A phenylalanine on a helix of the plant small GTPase SAR1A lies at the centre of this site, beside a strand whose edge is open to pairing. The starting design, an 89-residue minibinder, lays its first strand along that edge and brings two helices against the neighbouring surface.

Target sequence: MLDAVVYLVDAYDKERFAESKKELDALLSDDSLATVPFLILGNKIDIPYAASEEELRYRMGLSNFTTGKGKVSLSESNVRPLEVFMCSIVRKMGYGEGFKWMSQYIK

Starting binder sequence: MRIFFRAQASPEDLEEVPDVMKEIIEELAKRLRRKIPGKSFSAKIRIEKLPNGFDFRLRFHPSAEEDLEEILRKKLKEVFEELAEEYDQ

The two are predicted to dock like this:
């Protein structure tokens, strides 16, 4: 039913990462989304001391679950596409590469 | 086509971030309309504000012709590539 999920995390608000992880895990465990690509956007990279992509991957429990940002074929592996891109929504930066990545898996 | 967005936001962000995301999605729809001749689809945005964030549900609904769904997906991919080139400088 859904063609994609975009999950936006505030990379500056590190106190909420545990809450964000809990909510993301609920979406990832939803059977109706099992084959749906997930684009994770770490927002607010324009603010000093916002979490890095590496820190966000670690704090969200995604270090071993992302599927690669290049042109990667996953059609036969039964693996749900999932990746992390850092962005600033208010500065309109960074999300475009994420949407481009996501588009290769929208069928 | 249906895309679900879920965002975490502080109370002060609940006013600005949803508005900017709406602008981004409206620009996406505008570019898509330029690429698909005629009256071919509708774009519907539904926003639900939550205490600590918000949900967007974005639905592109083609008119009744079956091949229009495939065309819509192809043109949307082109729009995403354009956005990546313009906003990731």
């Amino acid at each position: 039913m859904l063609d994609a999920v975009v999950y936006l995390v505030d990379a500056y608000d590190k106190e909420r990462f545990a809450e964000s992880k809990k909510e993301l895990d609920a979406l990832l465990s939803d059977d109706s989304l099992a084959t749906v690509p997930f684009l994770i956007l770490g927002n607010k990279i324009d603010i000093p001391y916002a979490a890095s992509e590496e820190e966000l991957r670690y704090r969200m429990g995604l270090s071993n679950f992302t599927t690669g940002k290049g042109k990667v074929s996953l059609s036969e592996s039964n693996v749900r596409p999932l990746e992390v891109f850092m962005c600033s929504i208010v500065r309109k930066m960074g999300y475009g590469e994420g949407f481009k990545w996501m588009s290769q898996y929208i069928k | 086509m249906r895309i679900f967005f879920r965002a975490q936001a502080s109370p002060e962000d609940l006013e600005e971030v949803p508005d900017v995301m709406k602008e981004i999605i409206e620009e996406l729809a505008k570019r898509l309309r330029r690429k698909i001749p005629g009256k071919s689809f509708s774009a519907k945005i539904r926003i639900e504000k939550l205490p600590n964030g918000f949900d967007f549900r974005l639905r592109f609904h083609p008119s009744a012709e079956e091949d229009l769904e495939e065309i819509l997906r192809k043109k949307l991919k082109e729009v995403f590539e354009e956005l990546a080139e313009e906003y990731d400088q």

All structures and outcomes here are computational predictions, and none has been confirmed by experiment. Each round makes one or two swaps in the parent sequence, the best binder up to that point, and is compared with it. Swaps always refer to binder residues.

## Round 1: F4I and A84V

With F4I and A84V, predicted affinity is far lower, and the complex cannot be modelled reliably. In the parent sequence, F4 sits in the pairing strand against target L2, while A84 in the second helix meets target G96, E97 and K100. Both replacements branch close to the backbone and may fit poorly, but either could be responsible.

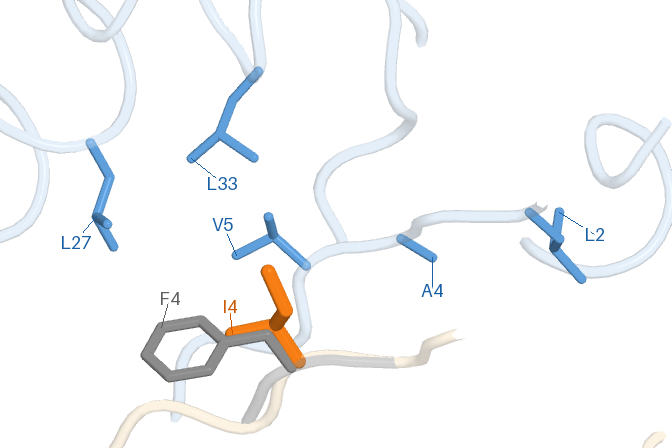
F4I near target L2, A4, V5 and L27, with the old side chain gray, the new one orange and target residues blue. Throughout, dashed lines are the polar contacts of just the one model drawn; the discussion ignores those that don't recur across predictions.

## Round 2: A84G

A84G is predicted to boost binding. Glycine makes only faint contact with target G96, E97 and K100, but neighbouring binder L83 now reaches target Y95 and G96. Removing the methyl group probably lets the helix settle closer. A84G enters the parent sequence.

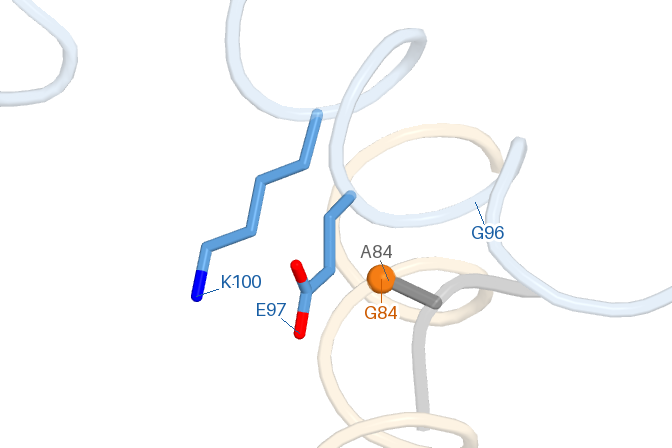
A84G beside target G96, E97 and K100.

## Round 3: R73H and K77H

The variant carrying R73H and K77H ranks lower. Both positions lie in the second helix, where R73 forms a salt bridge with target D3 and K77 hydrogen-bonds to the backbone of target I106. The histidines lose both interactions, plausibly because they are shorter and mostly uncharged.

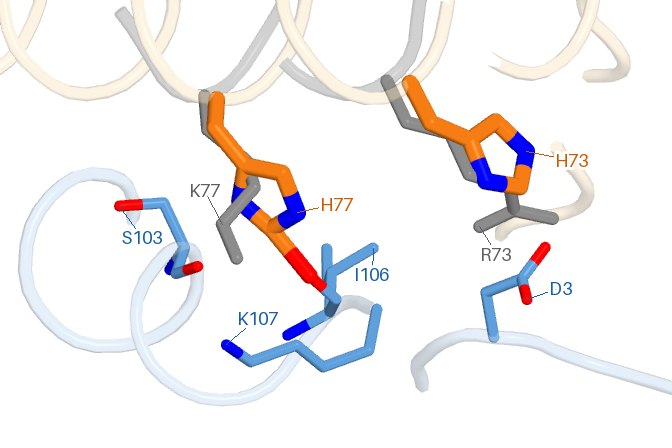
K77H and R73H with target D3, S103, I106 and K107.

## Round 4: R6K and R73Y

Computed binding goes down with R6K and R73Y. In the strand, K6 keeps the arginine's backbone bonds to target V6 and L8 and its contact with target Y7. Y73 trades the salt bridge to target D3 for a hydrogen bond and touches target K107. The missing charge pair is the likelier cause, though it is not tested alone.

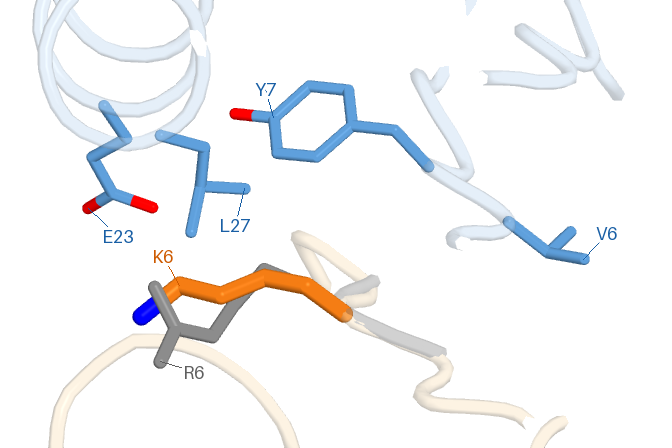
R6K with target V6, Y7, E23 and L27.

## Round 5: A7L and E16H

A7L with E16H leaves predicted affinity about the same. Strand position 7 rests against target L8 as either alanine or leucine, while H16 in the first helix gives up the glutamate's contact with target V90. The swaps may be neutral or may offset each other, and neither is kept.

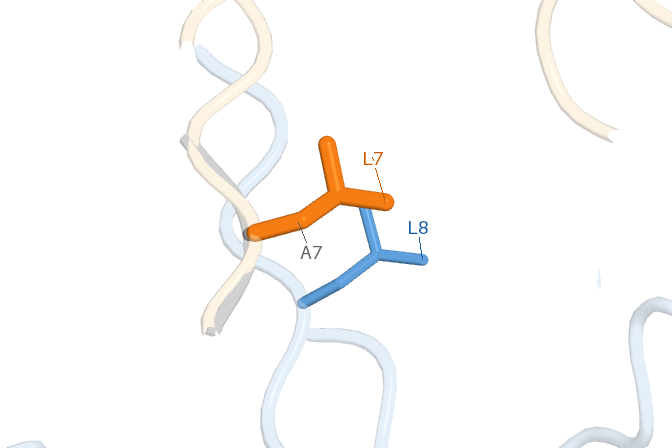
A7L next to target L8.

## Round 6: Q8W and E81A

Q8W and E81A together are predicted to diminish binding. At the strand's end, W8 still pairs with target L8 and spreads over target E19, S20 and E23, but loses the glutamine's hydrogen bond to that last residue. A large ring may suit this polar patch poorly. Helix position 81 is marginal to the interface before and after.

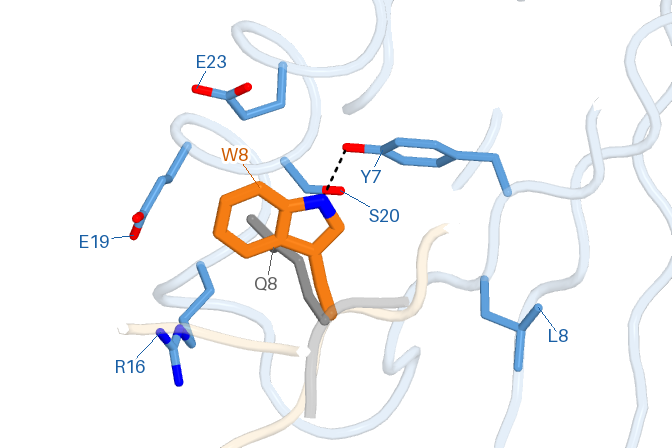
Q8W among target Y7, L8, R16, E19, S20 and E23.

## Round 7: K77M and F80W

Predicted affinity is lower for K77M with F80W. M77 stays against target S103 but cannot donate the lysine's hydrogen bond to the target I106 backbone. F80, in the same helix, nestles among target F99, M102, S103 and I106, whereas W80 retains only F99. The larger ring seems to fit less well, although both losses could contribute.

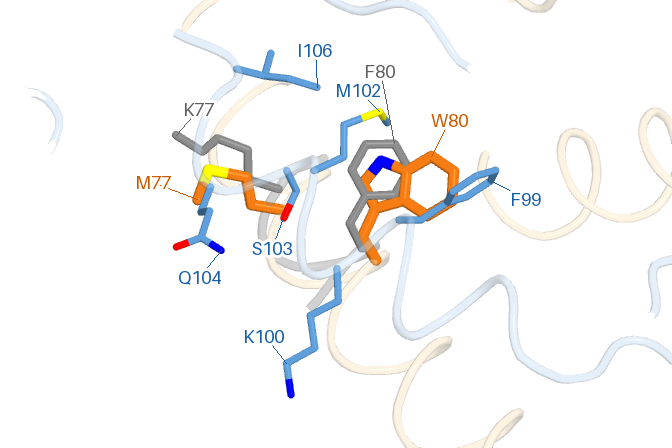
F80W and K77M with target F99, M102, S103 and I106.

## Round 8: R73K and F80P

Combining R73K and F80P sends computed binding sharply down and yields no dependable placement of the binder. Lysine keeps the charge that R73 offers target D3. Proline removes the ring that lies against target F99 and tends to break helices, making it the stronger suspect.

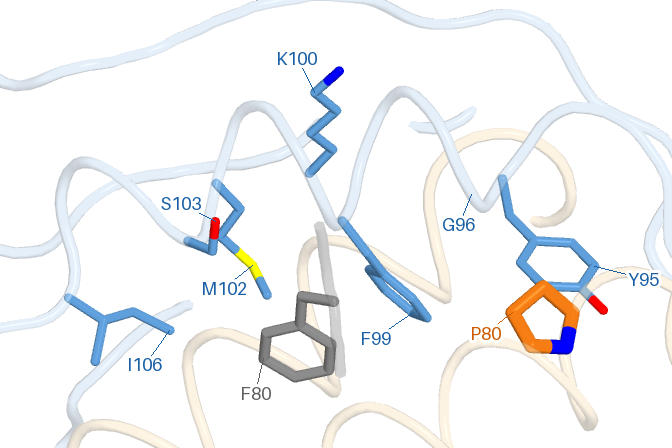
F80P, laid onto the earlier design's pose, near target F99, M102, S103 and I106.

## Round 9: I3A and Q8N

I3A plus Q8N ranks far lower, with the binding position left uncertain. Both swaps shorten strand side chains: I3 lies against target A4, and Q8 reaches target S20 and E23. Alanine and asparagine also favor strands less, so the pairing edge may be destabilized.

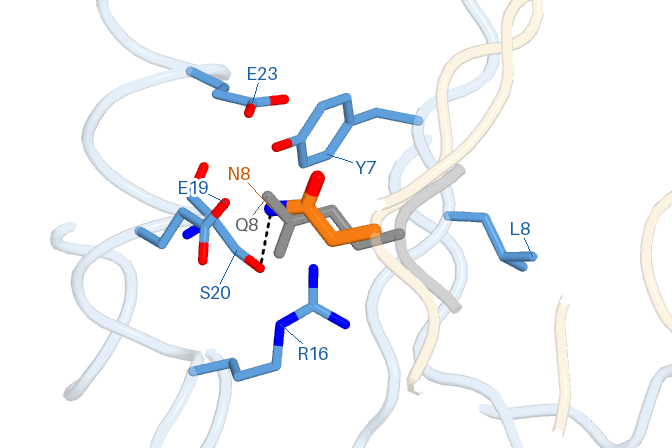
Q8N near target Y7, L8, S20 and E23.

## Round 10: A9D and Y87I

For the loop swaps A9D and Y87I, computed binding goes down. D9 keeps the backbone bond to target R16 and gains a salt bridge with target K44, but sits close to negatively charged target D10. I87 contacts target Y95 and G96, where the tyrosine touched target M93. Repulsion or this shift may outweigh the new salt bridge.

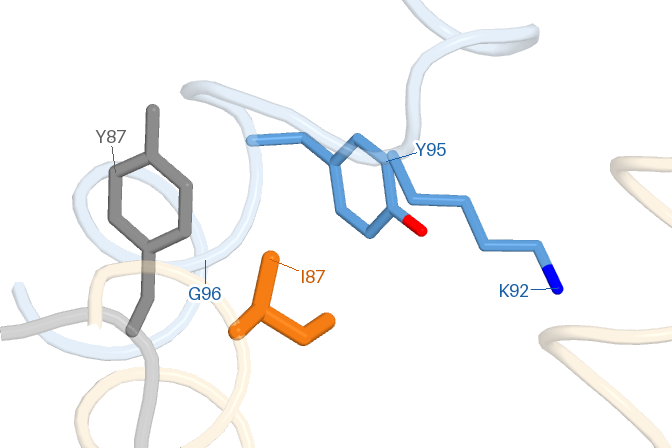
Y87I, with the old binder laid onto the new pose, near target K92, Y95 and G96.

## Round 11: F4W and Q8V

F4W with Q8V ranks about level with the parent sequence. W4 preserves the strand pairing and extends from target L2 to L27, suggesting room for a large aromatic. V8 touches target E19, S20 and E23 but loses the glutamine's hydrogen bonds, including the backbone pairing with target L8. Gains and losses may cancel, and the swaps are not carried forward.

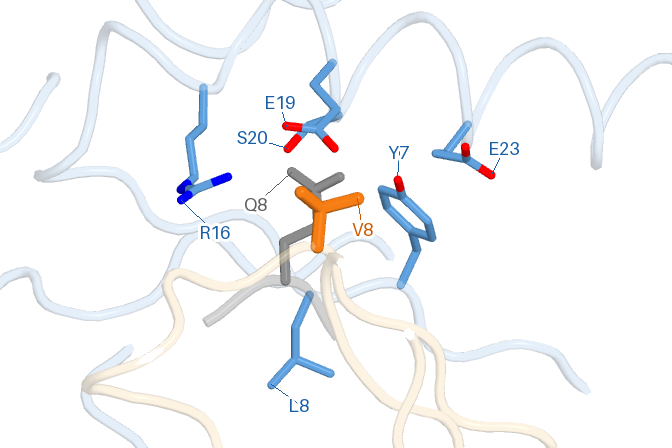
Q8V with target L8, E19, S20 and E23.

## Round 12: F80E

F80E alone is predicted to diminish binding greatly, and no trustworthy complex emerges. It replaces the ring seated among target F99, M102, S103 and I106 with a carboxylate. This largely nonpolar patch probably cannot compensate for burying a charge.

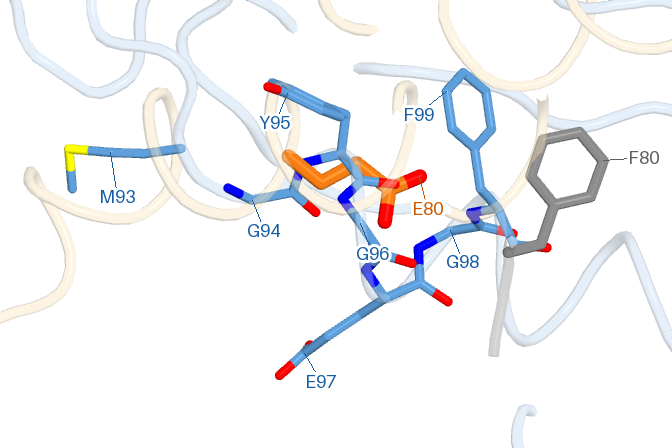
F80E, laid onto the earlier design's pose, near target Y95, G96, E97 and F99.

## Round 13: F4V and I24F

Predicted affinity is much lower with F4V and I24F. V4 keeps its backbone bonds but no longer reaches target L2, and binder R2 loses its backbone pairing with target D3. In the first helix, F24 retains target Y95 while exchanging target K92 for F99. The start of the strand appears to loosen, though either swap could cause that.

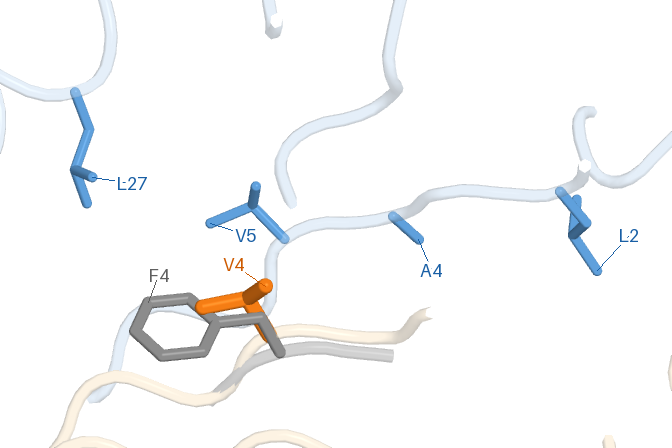
F4V with target L2, A4, V5 and L27.

## Round 14: A9W and E85H

A9W and E85H bring a large drop in computed binding. W9 makes the same backbone bond to target R16 as alanine, with no added contact for its bulk. At the end of the second helix, H85 loses the glutamate's salt bridge with target K100. These changes do not clearly explain so large a drop.

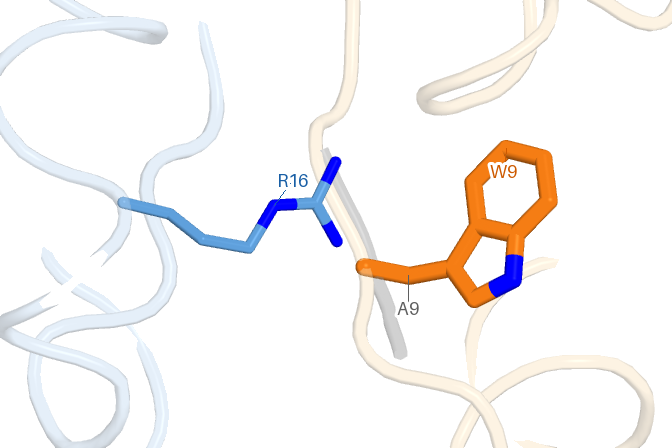
A9W beside target R16.

## Round 15: R6T and Y87S

The R6T and Y87S variant ranks lower. T6 preserves the strand contacts with target V6, Y7 and L8, while S87 touches target E97 in place of M93. Binder E16 and V20 both lose target V90, so a shift of the first helix may be part of the cost.

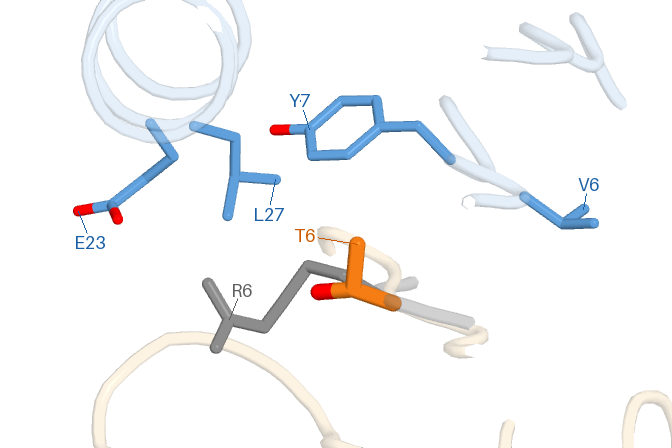
R6T with target V6, Y7, E23 and L27.

## Round 16: R2Q and Y87R

Computed binding goes up with R2Q and Y87R. Q2 reproduces the arginine's strand contacts with target L2 and D3, and R87 leaves target M93 without finding a lasting partner. The contacts do not explain the gain. Both swaps join the parent sequence.

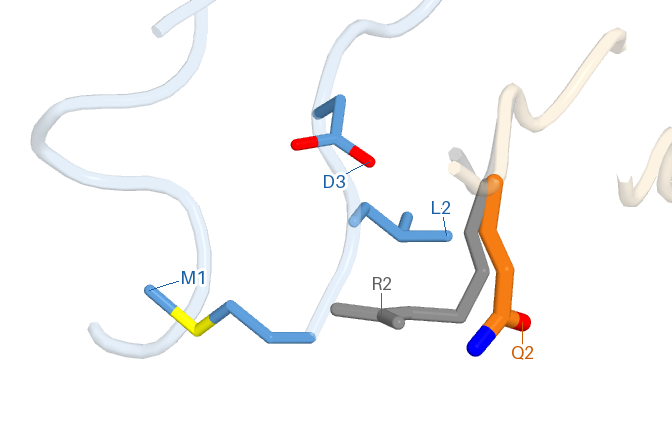
R2Q with target M1, L2 and D3.

## Round 17: A9V and K77R

With A9V and K77R, predicted affinity is higher. V9 makes a backbone hydrogen bond to target R16, which A9 only grazes in the current parent sequence. R77 keeps the lysine's contact with target S103 and its bond to the target I106 backbone, and now also lies against I106. Elsewhere, binder F4 reaches target V5 and L27, and binder R6 forms a salt bridge with target E23. The credit cannot be divided, and both swaps are kept.

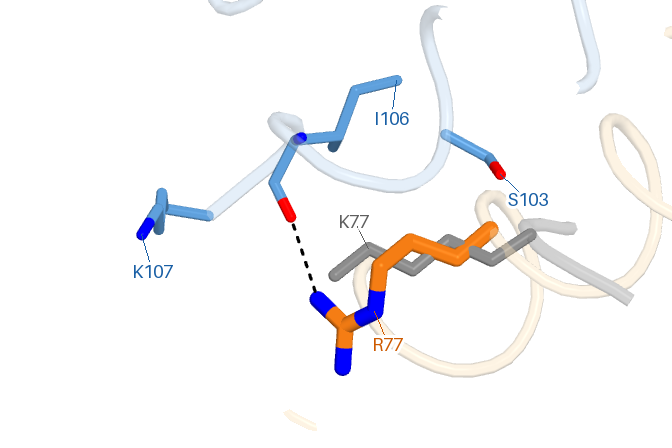
K77R with target S103, I106 and K107.

## Round 18: F4N

On its own, F4N is predicted to diminish binding. N4 maintains the backbone bonds to target A4 and V6 and still touches target L2, but loses target V5 and L27. A small polar side chain likely leaves this hydrophobic surface poorly covered. F4 stays.

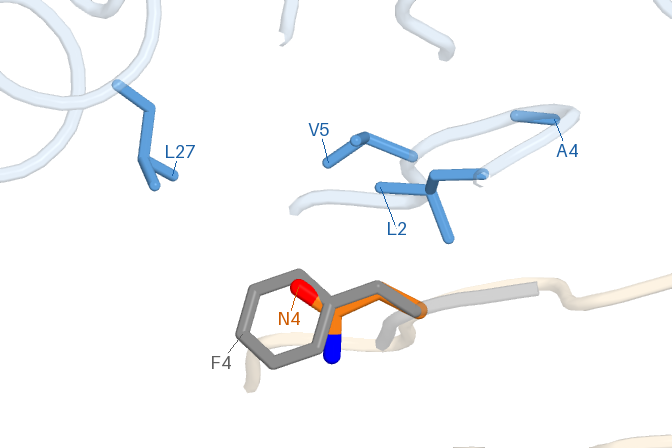
F4N with target L2, A4, V5 and L27.

## The final design and what the predictions favor

The best design comes from round 17 and carries R2Q, A9V, K77R, A84G and Y87R. It ranks far higher than the starting design, and its interface is predicted with confidence.

Final binder sequence: MQIFFRAQVSPEDLEEVPDVMKEIIEELAKRLRRKIPGKSFSAKIRIEKLPNGFDFRLRFHPSAEEDLEEILRKKLREVFEELGEERDQ

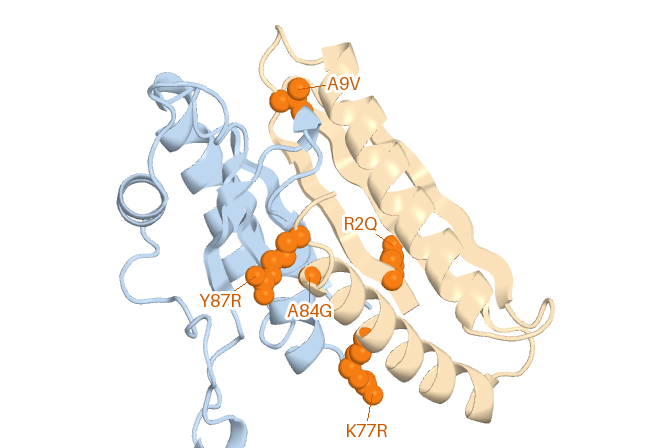
The whole final complex, with the target pale blue, the binder pale orange and side chains that differ from the start as orange spheres.

The predictions favor a binder strand, positions 2 to 8, paired with target D3 through L8. Position 4 suits an aromatic covering target L2, V5 and L27: phenylalanine serves, and tryptophan appears tolerated. Asparagine there ranks lower, and isoleucine and valine both appear in variants that rank far lower.

On the second helix, the predictions favor phenylalanine at 80 against target F99, M102 and I106, and glycine at 84 opposite target G96. Avoid glutamate at 80, and probably proline and tryptophan too. The first helix adds nonpolar cover, with binder V20, M21 and I24 against target I89.

Around the rim, the favored arrangement has arginine at 73 for target D3, arginine or lysine at 77 for the target I106 backbone, and glutamate at 85 for target K100. Position 9 seems to prefer a modest nonpolar residue to aspartate or tryptophan. These rim preferences come from paired swaps, so they are less certain than those at positions 4, 80 and 84, each of which is also tested alone.